Client: The target is a heavy-metal-associated domain-containing protein from Bacteroidota: MKNKEFKFKTNINCGGCIAKVKPALDGEVGIKNWHVDTDNTDKILTVELDSIEEDIVVEIIKAKGFSIENL

The starting antibody Fv, numbered sequentially along each chain, is: VH: EVQLVESGGGLVQPGGSLRLSCAASGFTLSRYMMHWVRQAPGKGLEWVAYIYPSFDDTSYADSVKGRFTISADTSKNTAYLQMNSLRAEDTAVYYCARMGPGAAYSSGGGGGTSETYWGQGTLVTVSS VL: DIQMTQSPSSLSASVGDRVTITCRASQSIYSLLAWYQQKPGKAPKLLIYSARNLASGVPSRFSGSRSGTDFTLTISSLQPEDFATYYCQQYFDYPLTFGQGTKVEIK

Backbone model:
Amino acid sequence: MKNKEFKFKTNINCGGCIAKVKPALDGEVGIKNWHVDTDNTDKILTVELDSIEEDIVVEIIKAKGFSIENL
Amino acid sequence: EVQLVESGGGLVQPGGSLRLSCAASGFTLSRYMMHWVRQAPGKGLEWVAYIYPSFDDTSYADSVKGRFTISADTSKNTAYLQMNSLRAEDTAVYYCARMGPGAAYSSGGGGGTSETYWGQGTLVTVSS
Amino acid sequence: DIQMTQSPSSLSASVGDRVTITCRASQSIYSLLAWYQQKPGKAPKLLIYSARNLASGVPSRFSGSRSGTDFTLTISSLQPEDFATYYCQQYFDYPLTFGQGTKVEIK
Repeated sequence: MKNKEFKFKTNINCGGCIAKVKPALDGEVGIKNWHVDTDNTDKILTVELDSIEEDIVVEIIKAKGFSIENL
Repeated sequence: EVQLVESGGGLVQPGGSLRLSCAASGFTLSRYMMHWVRQAPGKGLEWVAYIYPSFDDTSYADSVKGRFTISADTSKNTAYLQMNSLRAEDTAVYYCARMGPGAAYSSGGGGGTSETYWGQGTLVTVSS
Repeated sequence: DIQMTQSPSSLSASVGDRVTITCRASQSIYSLLAWYQQKPGKAPKLLIYSARNLASGVPSRFSGSRSGTDFTLTISSLQPEDFATYYCQQYFDYPLTFGQGTKVEIK
């Protein structure tokens, strides 16, 4: 597998928050898989990336008004 | 095979009500965001509402807020649009659509290639 | 709300022509733009997502591009089956919004 997995601490904490980020995350071709563990205290966003840098994910999440930091 | 079948359209007087149904087959509706999009005769497309059934999360266009309610019955694999206080400008073909991939997890997710499925549409005519 | 301004509203072209349709967003939407084709009496069909990526089964004569908030759908060699109305749609933020549509007529 040449894809890389990244995890981020976020404040994506509800269904409406998921609805705000889902179209953007689904629409980025280099994001092969993603999910948010909203039950986790840290609201961990896990992404599988192919040929793009994790900074793109950070930019998208911040553009939607959420906090995000690398783990 | 993924299919979406809308029903419930018809002729109704201003101030009246209708409930539209979107019966889904070939996938588990609760894992997807489901949308209603309408098109007035001879006009363009207008987004109406979404539901994300796993979270019971909904959102509406300003033109329908307070009058329309989107819902889902996951046991029947069906989404609904309850339309109240109908106006002439609500006259349109109403489509339900599955936009984007499903989540592998109940907490939300997605990815992969984009897939979009639309029903055939159901006509709602609001006229005296 | 994000306004999508699409131009032209209609055009006529001959089979084999190169056709270009443009769509401008009122703010940055990144590459979160789809193009749809709609034929009379039918539901819209997704052609392009993420500004430039072809949907499954879409012929390669269709292509999309982005320059800032300006987006372009190009049909490199118009075919008779491409007679349709085309819509752009942003999916960066709610409400989801569509362009006004471009009707492509074959001479």

Consultant: All structures and binding effects here are computed estimates that await experimental confirmation.

Client: The first mutant has threonine, leucine and serine in place of heavy Ser107, Gly108 and Gly110, which hydrogen-bond to the target backbone at Val36 and Trp34. Does it gain or lose affinity?

Consultant: It is predicted to lose a great deal. No reliable pose emerges, so contacts cannot show which swap is responsible.

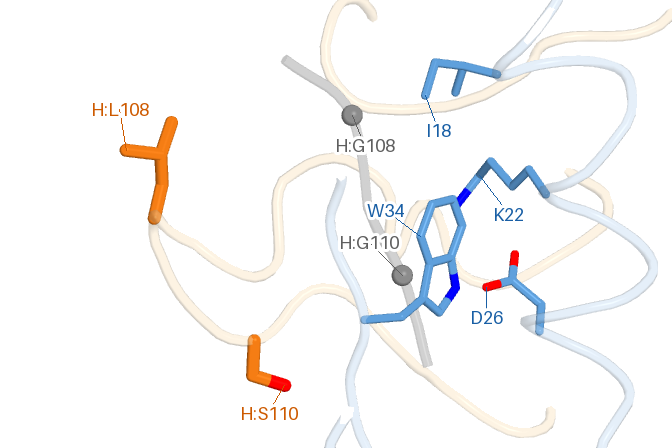
Heavy Leu108 and Ser110 are overlaid on the earlier pose near target Ile18 and Trp34, with old side chains gray, new ones orange and target residues blue. Dashes in these pictures mark polar contacts in a single prediction; the text counts only contacts that most of the models share.

Client: Heavy Asp57 rests on target Gly15, heavy Ser107 bonds to target Val36, and light Asp93 forms a salt bridge with target Lys64. With glutamate, tyrosine and tyrosine in their respective places, is the complex more or less stable?

Consultant: Far less stable than the start, by prediction. The pose is too uncertain to explain why.

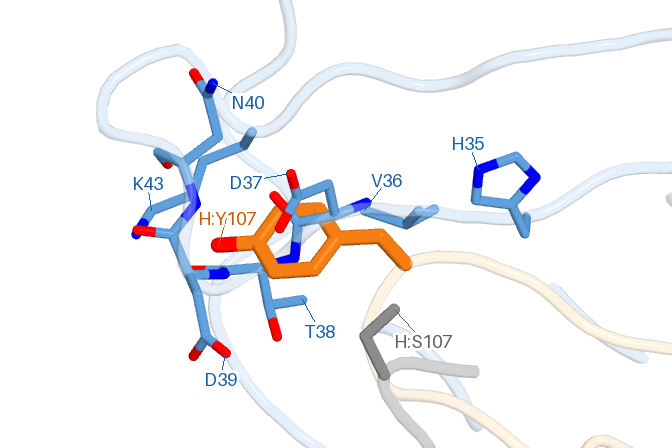
Heavy Tyr107 is overlaid on the earlier pose near target Val36 and Asp37.

Client: Heavy Tyr105 and Gly112 graze the target, and light Ser50 bonds to target Gly27's backbone. Is binding worse or better with phenylalanine, leucine and threonine, respectively?

Consultant: Predicted binding is much worse. Again, no dependable pose reveals the cause.

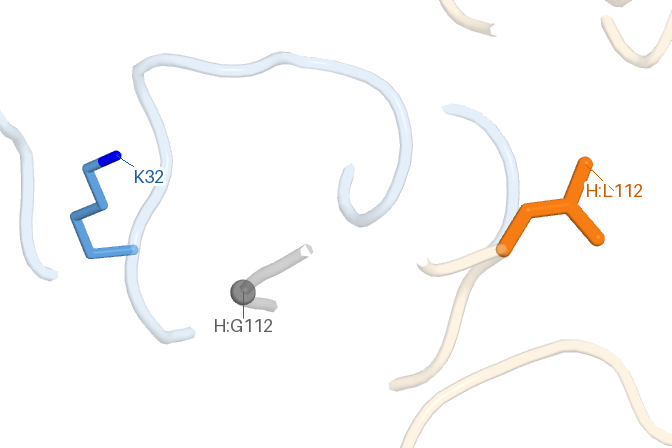
Heavy Leu112 is overlaid on the earlier pose near target Lys32.

Client: Light Tyr30 lies against target Glu59 and Ala63, and light Leu32 against target Ala24 and Gly27. Is the binder improved by phenylalanine in place of Tyr30 and valine in place of Leu32?

Consultant: It appears so, by a large predicted margin, making this the best design so far. Light Phe30 meets target Glu59 and Ile60, light Val32 keeps leucine's partners, and light Phe92 now reaches target Ala24. Trimmer nonpolar side chains may fit these helices better, though neither swap can be credited alone.

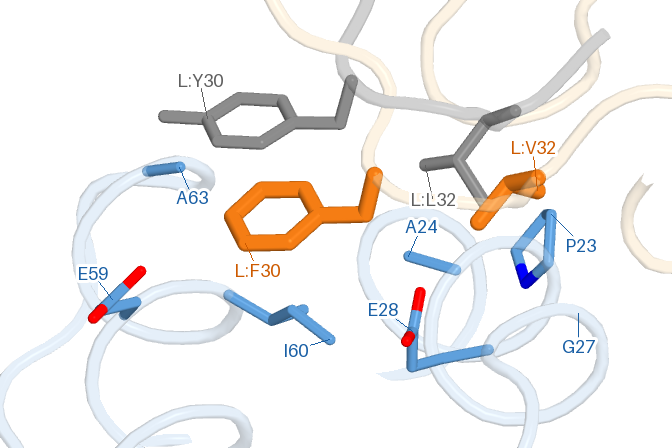
Light Phe30 and Val32 appear with target Ala24, Gly27, Glu59 and Ile60.

Client: Building on that, does leucine in place of heavy Gly109, whose backbone bonds to target Lys22, gain or lose affinity?

Consultant: It loses predicted affinity. The leucine only brushes target Asp26, Lys32 and Asn33, and both this position and heavy Pro101 lose their bonds to target Lys22. The loop may need glycine's flexibility to hold that lysine.

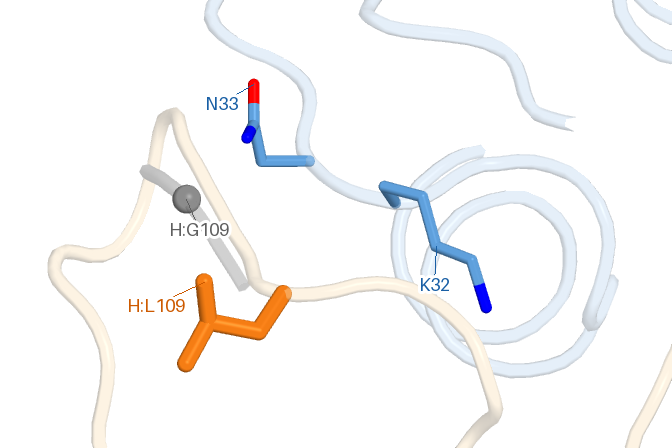
Heavy Leu109 appears near target Lys32 and Asn33, with the old binder overlaid on the new pose.

Client: Light Ser31 bonds through its backbone to target Glu28 and touches Val29. Would leucine in its place make the complex more or less stable?

Consultant: Much less stable, as modelled. The leucine just grazes target Ile56, and the binder shifts, losing heavy-chain packing at target Gly15 and Ala19. A small polar residue probably suits this target loop better.

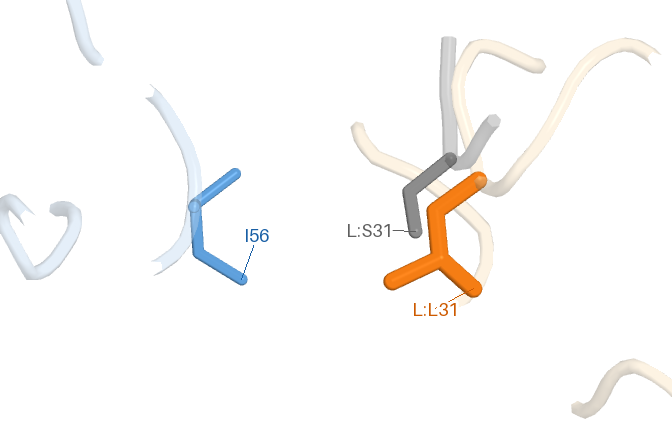
Light Leu31 appears near target Ile56, with the old binder overlaid on the new pose.

Client: Is binding worse or better with serine in place of heavy Asp57, which now rests on target Gly16?

Consultant: Better, by prediction, so the swap is kept. Serine hardly touches the target, while light Ser31 gains hydrogen bonds to target Glu28 and Val29. Removing a charge pressed against the helix may help, but the local contacts do not settle it.

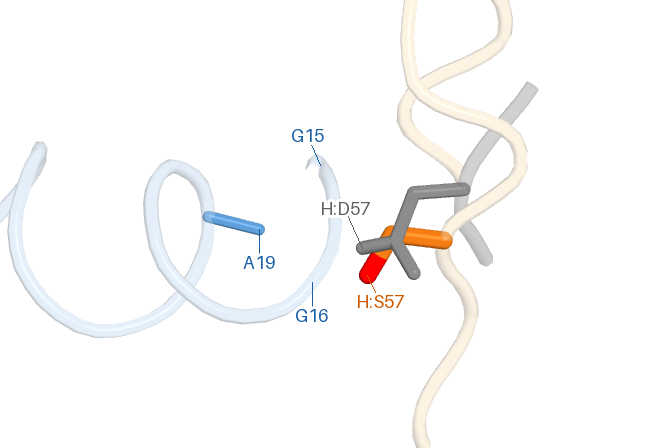
Heavy Ser57 appears with target Gly15, Gly16 and Ala19.

Client: Heavy Pro101 bonds to target Lys22 and touches Asp26, while light Arg52 and Tyr91 lie against target Val29 and Gly27. Do arginine, serine and glycine in their respective places improve the binder?

Consultant: Predicted binding improves, and all three carry forward. Heavy Arg101 keeps the bond to target Lys22 and adds bonds to the target backbone at Asp26, Ile31 and Lys32. Both light positions now make little contact. Arginine's reach and multiple hydrogen-bond donors plausibly suit exposed carbonyls, but its contribution is not isolated.

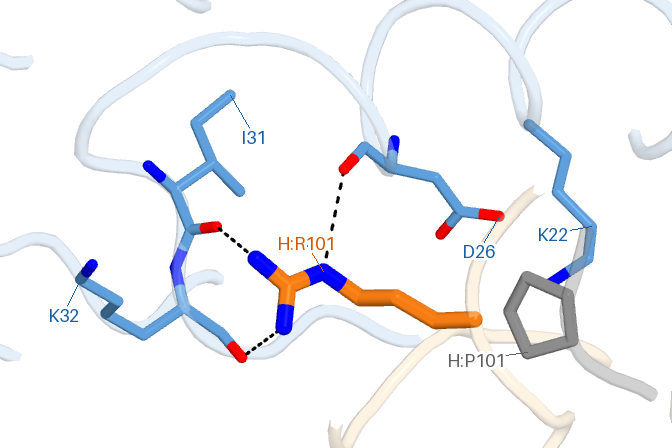
Heavy Arg101 appears with target Lys22, Asp26, Ile31 and Lys32.

Client: Take phenylalanine in place of both heavy Arg101 and light Ser31, with their hydrogen-bond networks, and glutamate in place of light Asp93, the partner of target Lys64. Is affinity gained or lost?

Consultant: Computed affinity falls sharply. The arginine's network and the salt bridge vanish, and light Phe31 retains packing but only its backbone hydrogen bond. Any of these polar losses could contribute.

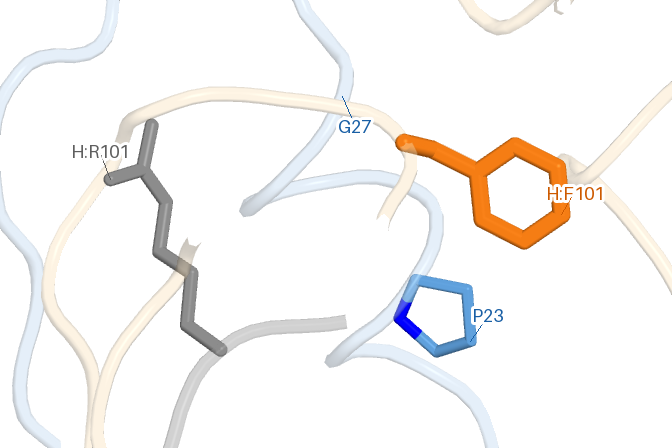
Heavy Phe101 appears near target Pro23 and Gly27, with the old binder overlaid on the new pose.

Client: Heavy Gly108 pairs with target Val36, heavy Ser114 grazes target Asp26, and light Phe92 contacts target Ala24 and Lys64. With tyrosine at both heavy positions and tryptophan at the light one, is the complex more or less stable?

Consultant: About equally stable in the prediction, so these swaps are not kept. Heavy Tyr108 preserves the backbone pairing, and all three rings add contacts, with light Trp92 reaching target Ile60 and Ala63. Extra contact need not bring a net gain.

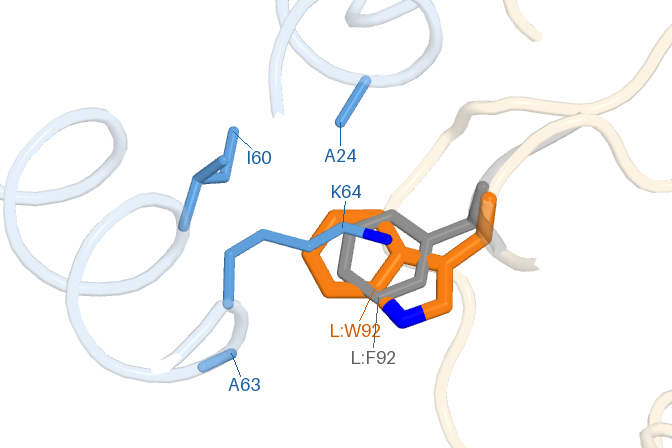
Light Trp92 appears with target Ala24, Ile60, Ala63 and Lys64.

Client: Is binding worse or better with just serine in place of that light Phe92?

Consultant: Far worse, as computed. Serine hydrogen-bonds to target Lys64 but gives up the packing there and on Ala24, while light Ser31 loses two bonds. A polar contact apparently cannot replace the ring's nonpolar surface.

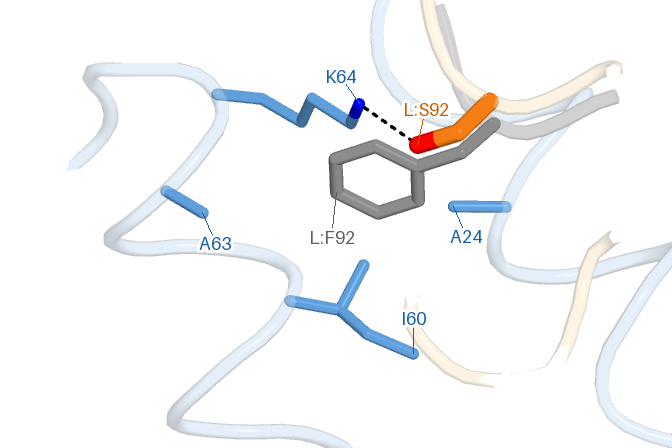
Light Ser92 appears with target Ala24, Ile60, Ala63 and Lys64.

Client: Heavy Gly108 and Gly110 pair with target Val36 and Trp34, and light Phe30 covers target Glu59, Ile60 and Ala63. Do proline, valine and methionine, respectively, improve the binder?

Consultant: It appears not; predicted binding worsens greatly. Both heavy positions lose their pairing, and light Met30 misses target Ala63. Proline lacks a backbone amide hydrogen and valine restricts the loop, which may explain the broken pairing.

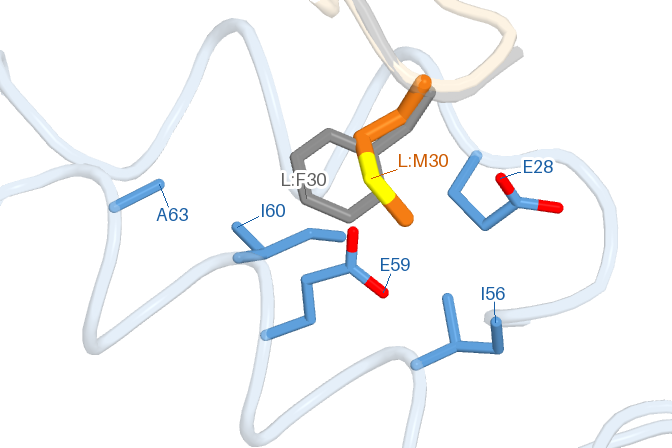
Light Met30 appears with target Glu59, Ile60 and Ala63.

Client: Consider glutamate in place of heavy Met33, which rests on target Lys22 and Pro23, plus tyrosine in place of the hydrogen-bonding heavy Arg101 and Gly110. Does this mutant gain or lose affinity?

Consultant: A large loss is predicted. Heavy Glu33 and Tyr101 merely skim the target, and heavy Tyr110 finds no lasting contact. Lost packing and hydrogen bonds probably both matter.

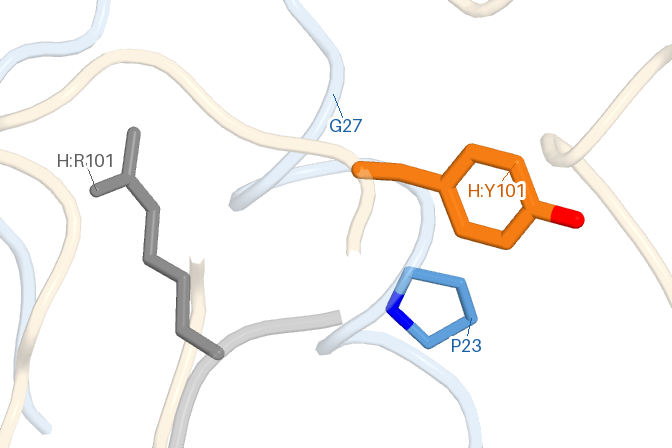
Heavy Tyr101 appears near target Pro23 and Gly27, with the old binder overlaid on the new pose.

Client: Would tyrosine in place of light Phe92, against target Ala24 and Lys64, make the complex more or less stable?

Consultant: Far less stable, by prediction. The contacts are unchanged and do not explain it. Perhaps the hydroxyl is costly to bury.

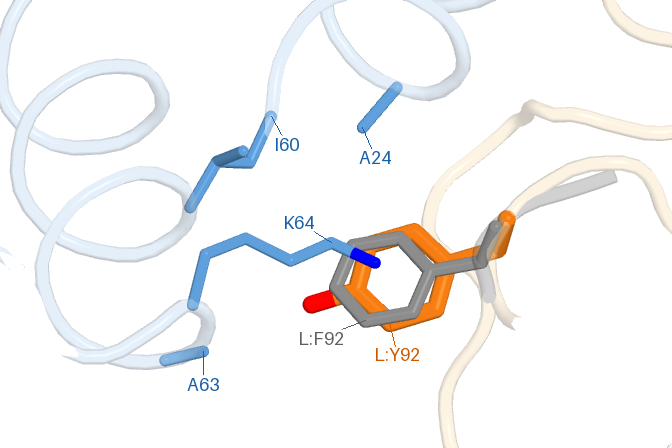
Light Tyr92 appears with target Ala24, Ile60, Ala63 and Lys64.

Client: Is binding worse or better with asparagine in place of heavy Gly109, bonded to target Lys22, and histidine in place of light Ser50, bonded to target Gly27?

Consultant: It is expected to be much worse. Heavy Asn109 makes no stable contact, and light His50 bonds to target Asp26's backbone instead. This fits the earlier hint that heavy position 109 needs glycine, though histidine may share the blame.

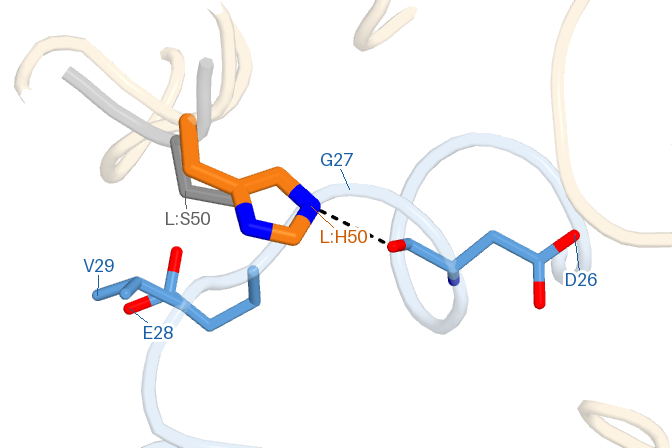
Light His50 appears with target Asp26, Gly27, Glu28 and Val29.

Client: Which design is best overall?

Consultant: The one combining heavy Ser57 and Arg101 with light Phe30, Val32, Ser52 and Gly91. It has a confidently modelled interface and is predicted to bind far better than the start: VH: EVQLVESGGGLVQPGGSLRLSCAASGFTLSRYMMHWVRQAPGKGLEWVAYIYPSFDSTSYADSVKGRFTISADTSKNTAYLQMNSLRAEDTAVYYCARMGRGAAYSSGGGGGTSETYWGQGTLVTVSS VL: DIQMTQSPSSLSASVGDRVTITCRASQSIFSVLAWYQQKPGKAPKLLIYSASNLASGVPSRFSGSRSGTDFTLTISSLQPEDFATYYCQQGFDYPLTFGQGTKVEIK

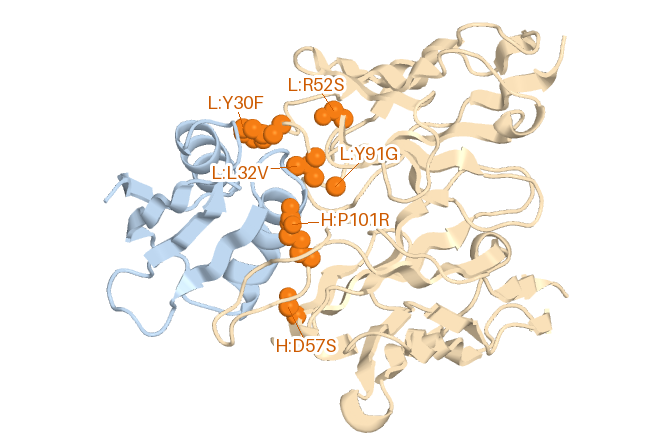
The final complex shows the target in pale blue, the binder in pale orange and the changed side chains as orange spheres.

Client: What does this target want from a binder?

Consultant: The predictions favor nonpolar packing on the target helices around Ala24, Ile60 and Ala63, supplied by light Phe30, Val32 and Phe92. Along target Asp26 to Lys32, they favor hydrogen bonds from long heavy Arg101 and small light Ser31 and Ser50. Light Asp93 pairs with target Lys64, and serine is preferred to aspartate at heavy 57. Heavy Gly108 through Gly110 offer backbone bonds to target Val36, Lys22 and Trp34.

They disfavor serine or tyrosine at light 92, bulky nonpolar residues at light 31, and replacing heavy Gly109. Replacing heavy Gly110 or putting a ring in place of heavy Arg101 also looks risky, although that evidence comes only from combined swaps.